Researcher: The target is the abasic site processing protein.

Target sequence: MCNNYRLHVPASLLAAPFRDAGRPLTFPGGLPNLEATDYRISDRAPIVTLGADGPQLTMTPWAWKGPTGKPVFNFRSDGRSFAQSTRCLIPADGFYEFTEPKVEGKKTKWLFTMTGQPWFWIAGIIKDGAFTMLTTEPGPDVAPYHDRQIVVLPPGAGVHWLALSAAEDLILSPCPAGALTVQKVYP

Starting minibinder: EKTKYYIFPYIDEKGEERTFALEIVGDVLEGYLVEEPDKDDIELIPAKIENLEEVKELLNSRNEGEPFYVPVLSSEGLQTLELRLKDAIIREN

Modelled complex:
């Protein structure tokens, strides 16, 4: 499952879809320094939530403690509604998947990017002061690499997840063929 | 509000030991089948509890060794879990 993602886009650029929607993004913790960063489980990462004054970006740790004490860094979306959940958007310009077999002690690392977009949203929720990424059945681009896929949204579609202003099953669906571009990072 | 878990072992239809978690936040109770593909990873499969009000009462039962049955619906289909309070591990976050 996705345990590593990339964000190489300045925080000010993340504000554009909200400005375009007439719902300006605010930064209650200040504008973070988002130099090119790969995020891992437990890292504090920028996320967007819908606050009392509209969308806001804050730094929030990835994964909450699950029932067995292990981190819940991905969460299946099938078979449930998130209308009563605290929904969030996780900005990314790429996410990583890892495949067997190991070569020189390392799994093969694959980078997925959204075709034709410089960045995208990952749909998530917040629980216990931490975020997780929602997953679905894999779309055609991810299926050769993994049996689950994180929910990715184009920049302009993120507001519909925060507000739940479109049908959940339309928002929380896998990408069609060609929507994601994959490349080998190593070996 | 703090999250409370009851973690139950159960035997599935193939005879394999698996894990079911009840998650309680306030008065909301949700069920999950728990998979641990390796020592560092956890996967929660949503499991709709078909007898939710009965389960809430059974969690307060003094008959901890008595089995109780929980029909759940998940992506794996409908199955009935045989659980005992004495086997549960309780955790709070």
């Amino acid at each position: 499952m996705c345990n590593n993602y990339r964000l190489h886009v300045p925080a000010s650029l993340l504000a554009a879809p909200f400005r375009d929607a007439g719902r300006p993004l605010t930064f209650p913790g200040g504008l973070p320094n988002l130099e090119a960063t790969d995020y891992r489980i437990s890292d504090r990462a920028p996320i967007v939530t819908l606050g009392a004054d509209g969308p806001q970006l804050t730094m929030t740790p990835w994964a909450w403690k699950g029932p067995t004490g292990k981190p819940v860094f991905n969460f299946r979306s099938d078979g449930r509604s998130f209308a009563q959940s605290t929904r969030c958007l996780i900005p990314a310009d790429g996410f990583y998947e890892f495949t067997e077999p190991k070569v020189e002690g390392k799994k093969t690392k694959w980078l997925f990017t959204m075709t034709g977009q410089p960045w995208f949203w990952i749909a998530g929720i917040i629980k216990d002061g931490a975020f997780t990424m929602l997953t679905t059945e894999p779309g055609p681009d991810v299926a050769p690499y993994h049996d689950r896929q994180i929910v990715v949204l184009p920049p302009g579609a993120g507001v519909h997840w925060l507000a739940l202003s479109a049908a959940e099953d339309l928002i929380l669906s896998p990408c069609p063929a060609g929507a994601l571009t994959v490349q080998k990072v190593y070996p | 509000e703090k999250t409370k878990y009851y973690i139950f072992p159960y035997i599935d239809e193939k005879g394999e030991e698996r894990t079911f978690a009840l998650e309680i936040v306030g008065d909301v109770l949700e069920g999950y089948l728990v998979e641990e593909p390796d020592k560092d990873d956890i996967e929660l499969i949503p499991a709709k509890i078909e007898n939710l009000e009965e389960v809430k009462e059974l969690l307060n039962s003094r008959n901890e060794g008595e089995p109780f049955y929980v029909p759940v619906l998940s992506s794996e289909g409908l199955q009935t879990l045989e659980l005992r309070l004495k086997d549960a591990i309780i955790r709070e976050n």

Modeller: Every structure and every effect on binding discussed here is computed, not measured.

Researcher: What does p.Pro46Asp do in the binder's fourth strand?

Modeller: Predicted binding is reduced. Pro46 rests against target Arg76 and Arg80. Aspartate might seem suited to arginines, but the variant cannot be placed reliably, suggesting that the ring's shape matters more than added charge.

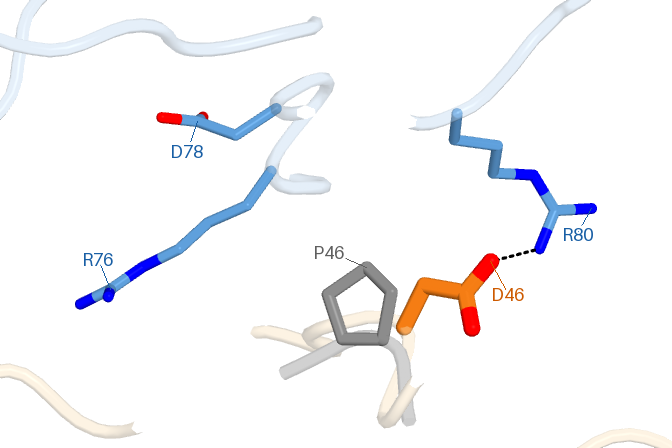
The p.Pro46Asp site, with the old side chain gray, the new one orange, and target Arg76, Asp78 and Arg80 blue. Dashes in these pictures mark polar contacts in a single prediction; some don't hold up in repeat predictions, and the text doesn't count them.

Researcher: And p.Ile42Val, on the same strand?

Modeller: The modelled interface probably deteriorates. Ile42 touches target Pro67, Thr68, Lys70 and Val72, whereas valine, one carbon smaller, keeps only Lys70. Binder Asp38 and Asp41 also lose their backbone hydrogen bonds to that lysine.

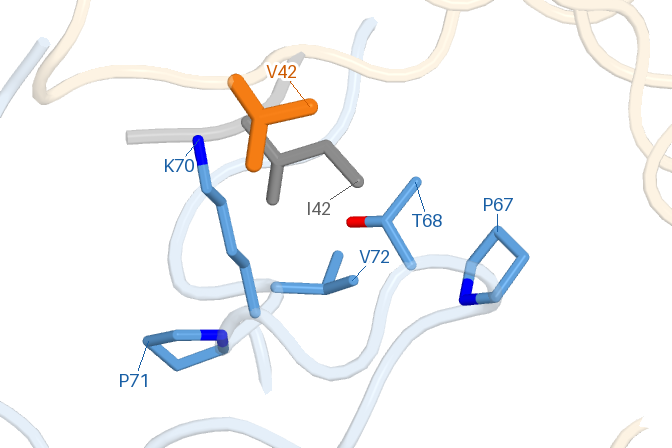
Mutation p.Ile42Val beside target Pro67, Thr68, Lys70 and Val72.

Researcher: How does p.Glu23Tyr/p.Leu44Asp fare?

Modeller: Predicted binding is greatly reduced, with no dependable placement. The binder gives up the second-strand salt bridge from Glu23 to target Lys127, and puts a charge where Leu44 meets target Pro67, Val72 and Phe75. Burying aspartate is usually costly, but either mutation could be responsible.

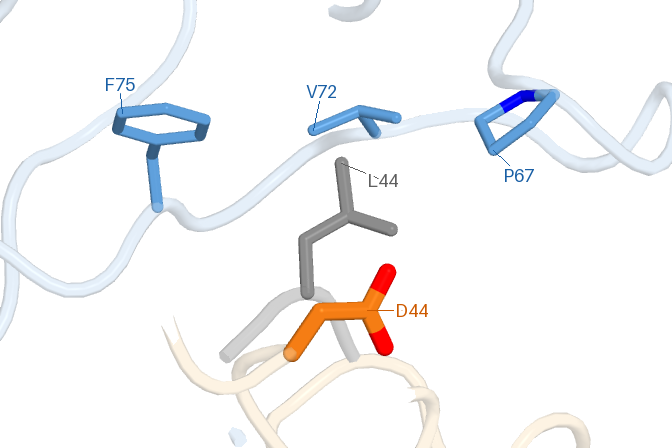
Mutation p.Leu44Asp, overlaid on the earlier design's pose, with target Pro67, Val72 and Phe75.

Researcher: What about p.Ile42Ala/p.Pro71Lys?

Modeller: The modelled interface deteriorates, and its geometry becomes uncertain. Alanine probably cannot fill Ile42's space against the target loop. The binder's Pro71, in strand five, has no consistent target contact, though this trial cannot separate the two effects.

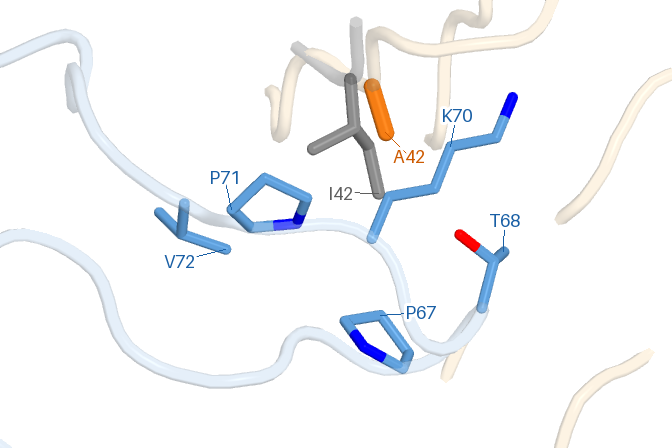
Mutation p.Ile42Ala facing target Pro67, Thr68, Lys70 and Val72.

Researcher: What happens with p.Lys39Trp, in a binder loop?

Modeller: It reduces predicted binding. Lys39 hydrogen-bonds to target Lys70 through its backbone, which tryptophan could also do in principle. No clear arrangement emerges, so the contacts leave this result unexplained.

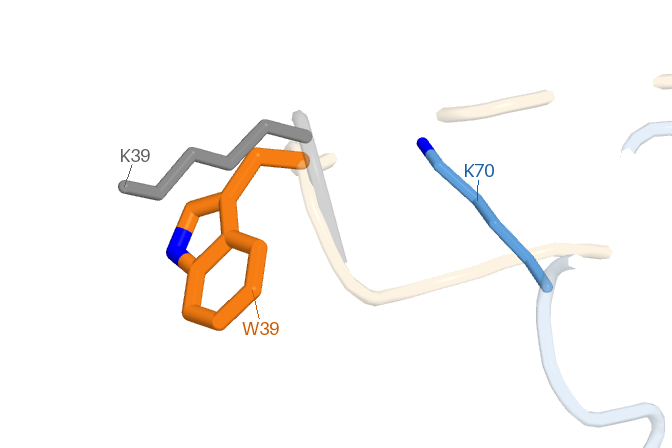
Mutation p.Lys39Trp near target Lys70.

Researcher: And p.Tyr5Ser, in the first strand?

Modeller: The modelled interface deteriorates sharply. Tyr5 lies against target Gly66 and Pro67, and aromatic rings make good partners for proline. Serine lacks that broad surface, which may be why the variant finds no settled position.

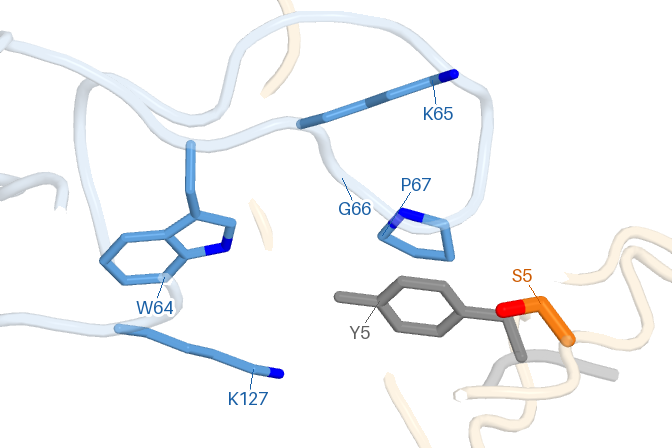
Mutation p.Tyr5Ser with target Trp64, Gly66 and Pro67.

Researcher: Does p.Glu36Asp make a difference?

Modeller: Predicted binding is much reduced. From its loop, binder Glu36 hydrogen-bonds to target Thr68 and forms a salt bridge with target Lys70. Aspartate keeps the charge with less reach and may fit poorly, but there is no trustworthy structure to confirm that.

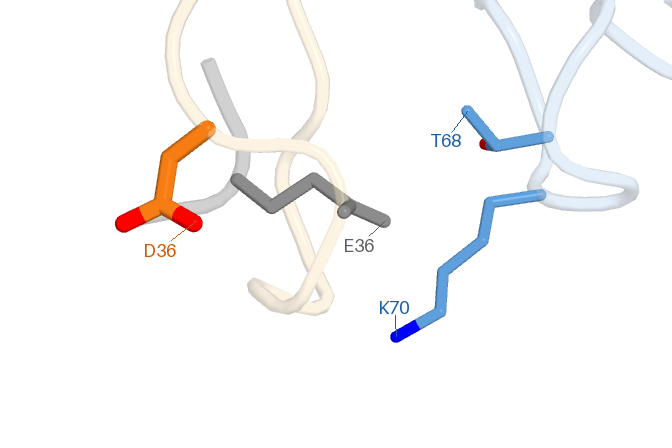
Mutation p.Glu36Asp beside target Thr68 and Lys70.

Researcher: What does p.Ile42Ala do alone?

Modeller: The modelled interface deteriorates severely, leaving no reliable placement. Alanine is therefore damaging by itself, presumably because it removes most of the hydrocarbon that meets target Pro67, Thr68, Lys70 and Val72. Why the earlier pair suffers less is unclear.

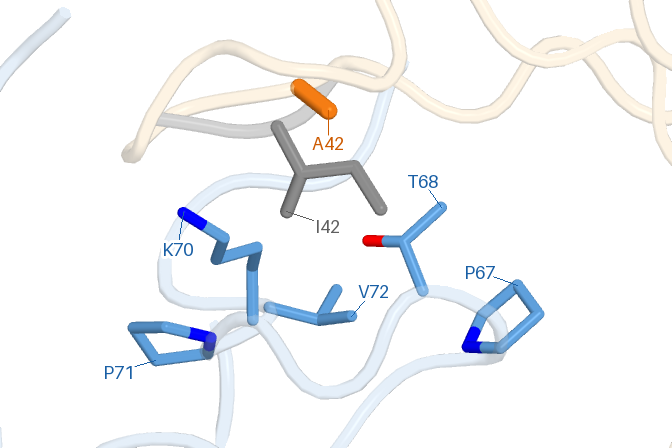
Mutation p.Ile42Ala among target Pro67, Thr68, Lys70 and Val72.

Researcher: How about p.Glu36His?

Modeller: There is a large reduction in predicted binding. A mostly neutral ring replaces the flexible acid that engages target Thr68 and Lys70. Either shape or charge could matter, but the complex is too uncertain to tell.

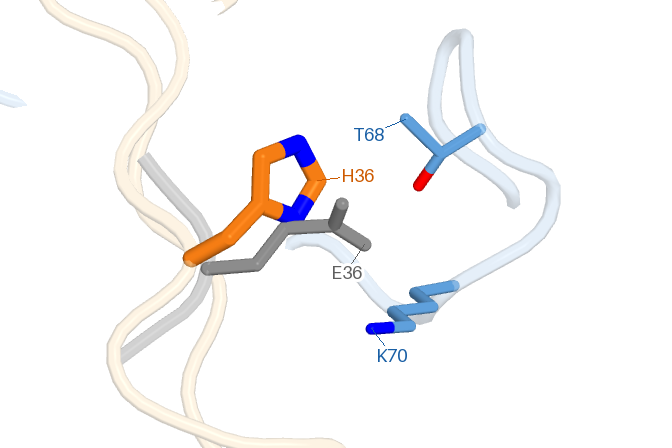
Mutation p.Glu36His near target Thr68 and Lys70.

Researcher: And p.Ile7Val, in the first strand?

Modeller: Predicted binding is improved, and this variant replaces the starting design as the incumbent. Both side chains touch target Pro67. Valine suits strands and may fit more comfortably, although the unchanged contact does not explain the gain.

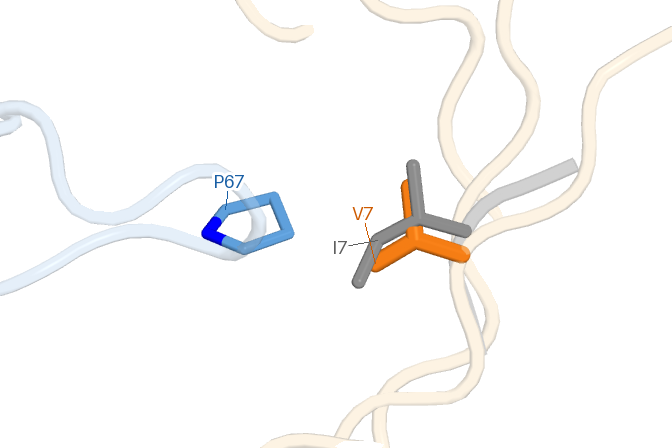
Mutation p.Ile7Val against target Pro67.

Researcher: What comes of adding p.Glu36Ser/p.Asn93Gln?

Modeller: The modelled interface improves greatly, and both mutations join the incumbent. Ser36 only grazes target Lys70, so glutamate's salt bridge is dispensable here. Gln93, in strand seven, keeps asparagine's contact with target Lys65 and the hydrogen bond to its backbone.

Elsewhere, binder Ile42 gains backbone-to-backbone hydrogen bonds with target Pro71 and Phe73, and binder Asp41 meets target Ile41. Hydrogen bonds from binder Thr3, Tyr32 and Asp38 disappear. A small residue at 36 may let strand four settle against the target as aspartate and histidine cannot, but neither mutation can be credited alone.

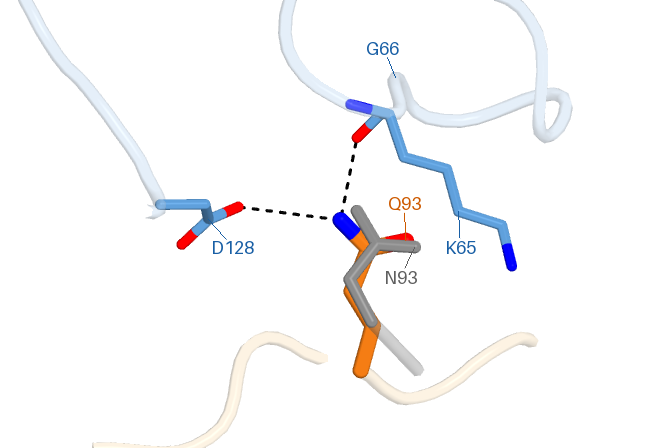
Mutation p.Asn93Gln with target Lys65, Gly66 and Asp128.

Researcher: How does p.Leu44Gln compare with that incumbent?

Modeller: Predicted binding is strongly reduced. Glutamine keeps leucine's backbone hydrogen bonds with target Asn74 and Arg76 and still touches target Val72 and Phe75, but loses Pro67. A polar amide seems a poor match for this hydrophobic patch, even with the backbone pairing intact.

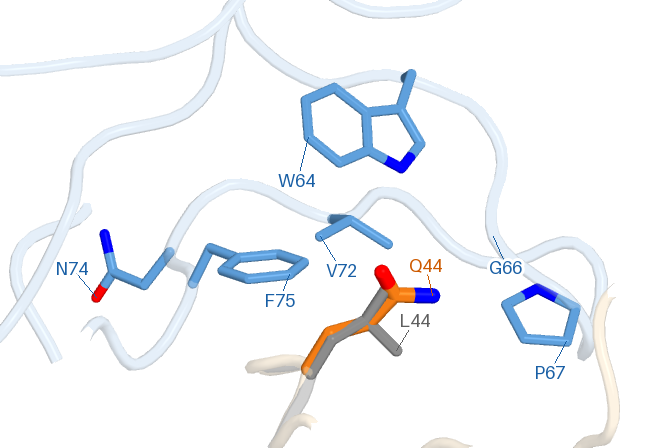
Mutation p.Leu44Gln facing target Pro67, Val72 and Phe75.

Researcher: What about p.Asp41Val/p.Thr80Glu?

Modeller: The modelled interface deteriorates. In the binder loop, valine touches target Ile41 and Phe73 just as aspartate does, while position 80, in strand six, makes no lasting contact either way. Binder Thr3 gains contacts with target Lys127 and Asp128, but binder Ser75 loses those with target Arg76 and Asp78. That trade may be unfavorable, and either mutation could cause it.

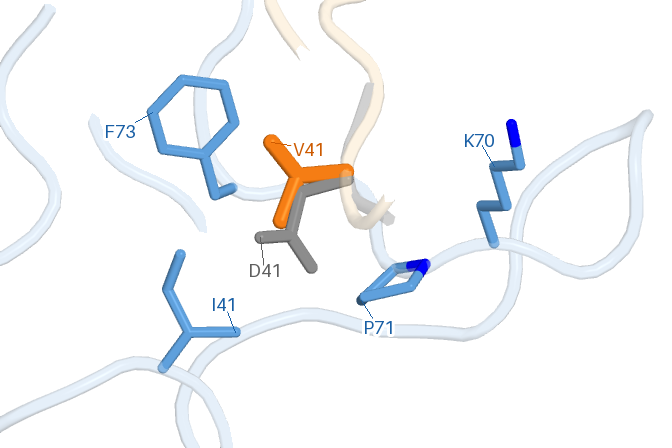
Mutation p.Asp41Val beside target Ile41 and Phe73.

Researcher: Does p.Pro46Asp behave differently in this background?

Modeller: Predicted binding is reduced again, now heavily. Here Pro46 nestles against target Phe75 as well as Arg76 and Arg80, and the aspartate variant has no convincing placement. Both backgrounds point to a preference for the compact, nonpolar ring.

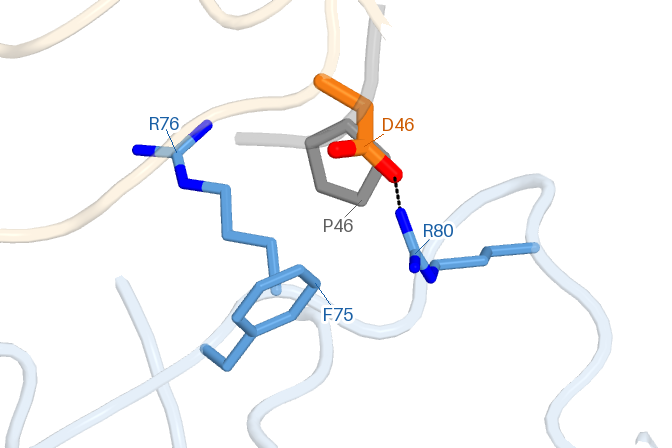
Mutation p.Pro46Asp near target Phe75, Arg76 and Arg80.

Researcher: And p.Ile42Val/p.Arg91Lys?

Modeller: That pair reduces predicted binding. Val42 retains isoleucine's contacts and backbone pairing. In strand seven, Arg91 lies along target Pro67 and Thr68 and hydrogen-bonds to the backbone of target Gly66 and Pro67. Lysine bonds to the backbone of Pro67 and Thr68 instead, without the packing, and binder Tyr5 loses target Gly66. Thinner coverage of this loop may explain the combined result.

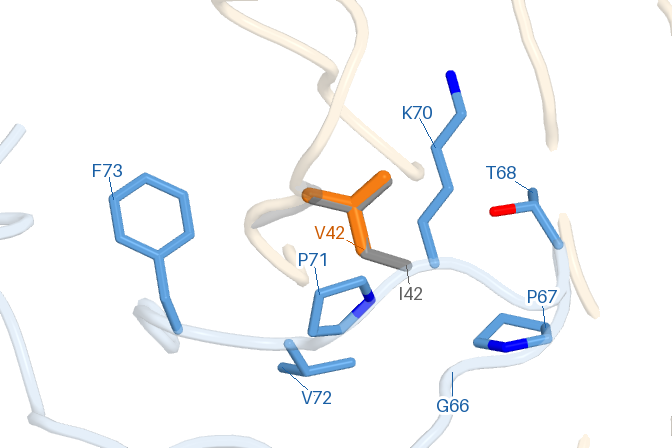
Mutation p.Ile42Val with target Lys70, Pro71, Val72 and Phe73.

Researcher: What does p.Asp41Gly do?

Modeller: The modelled interface improves, making this the incumbent. Aspartate leans on target Ile41 and Phe73, whereas glycine only brushes that region. Binder Asp38 now hydrogen-bonds to target Asn3 and touches target Phe73, although binder Arg91 loses some contacts. Glycine's flexibility may let the loop adopt a shape that aspartate and valine resist.

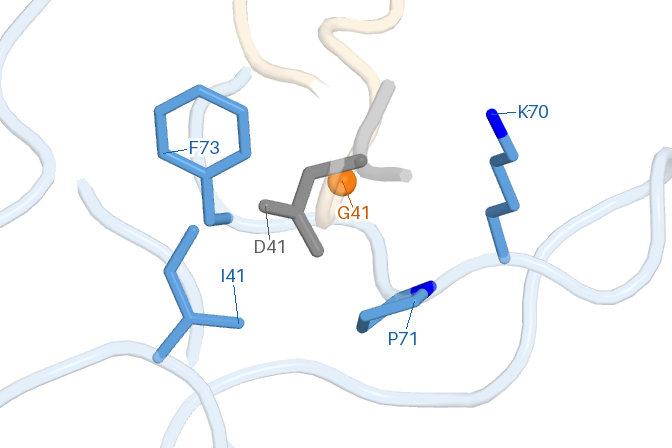
Mutation p.Asp41Gly near target Ile41, Lys70, Pro71 and Phe73.

Researcher: How does p.Ile42Val/p.Pro46Asn fare?

Modeller: Predicted binding is greatly reduced. Val42 again keeps isoleucine's contacts, but Asn46 retains only target Arg80, losing Phe75 and Arg76. Binder Ser75 loses its hydrogen bond to target Arg76, while binder Glu43 gains one to target Thr135. Losing proline is a plausible cause given the earlier trials, though valine may contribute.

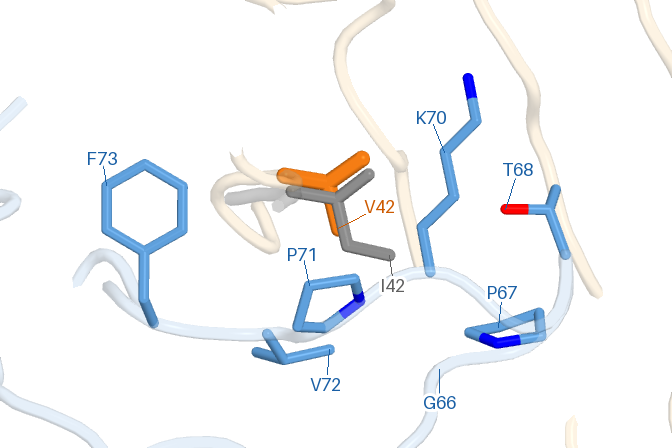
Mutation p.Ile42Val beside target Lys70, Pro71, Val72 and Phe73.

Researcher: Which design ranks highest overall?

Modeller: The one carrying p.Ile7Val/p.Glu36Ser/p.Asp41Gly/p.Asn93Gln. Its predicted binding is greatly improved over the start, and its interface is modelled with confidence.

Its sequence: EKTKYYVFPYIDEKGEERTFALEIVGDVLEGYLVESPDKDGIELIPAKIENLEEVKELLNSRNEGEPFYVPVLSSEGLQTLELRLKDAIIREQ

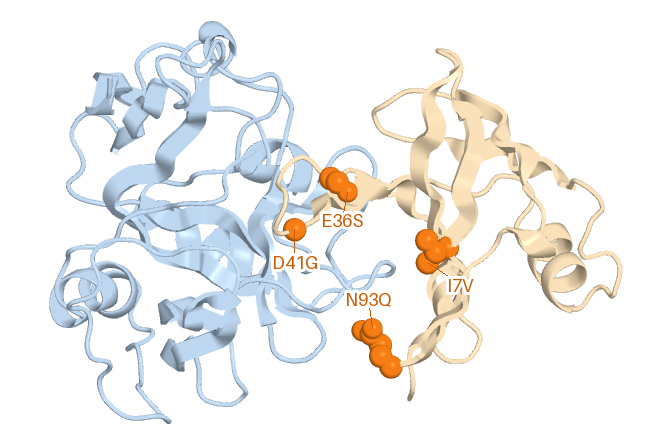
The whole final complex, with the target pale blue, the binder pale orange, and side chains that differ from the start as orange spheres.

Researcher: What does this target want from a binder?

Modeller: The predictions favor a strand that pairs its backbone with the target from Pro71 to Arg76 and presents nonpolar side chains. Binder Ile42 meets target Lys70 and Val72, Leu44 covers target Pro67, Val72 and Phe75, and Pro46 sits against target Phe75, Arg76 and Arg80. Around the target loop from Lys65 to Thr68, they favor an aromatic ring at binder position 5, valine at 7 and possibly arginine at 91. Small residues suit the binder loop: glycine at 41, and serine at 36 when combined with glutamine at 93.

The best model also has salt bridges from binder Glu23, Glu30 and Glu43 to target Lys127, Arg80 and Arg76 respectively, though no trial isolates their worth. The predictions argue against shrinking binder Ile42, polar replacements at 44 or 46, serine at 5, aspartate or histidine at 36, and tryptophan at 39.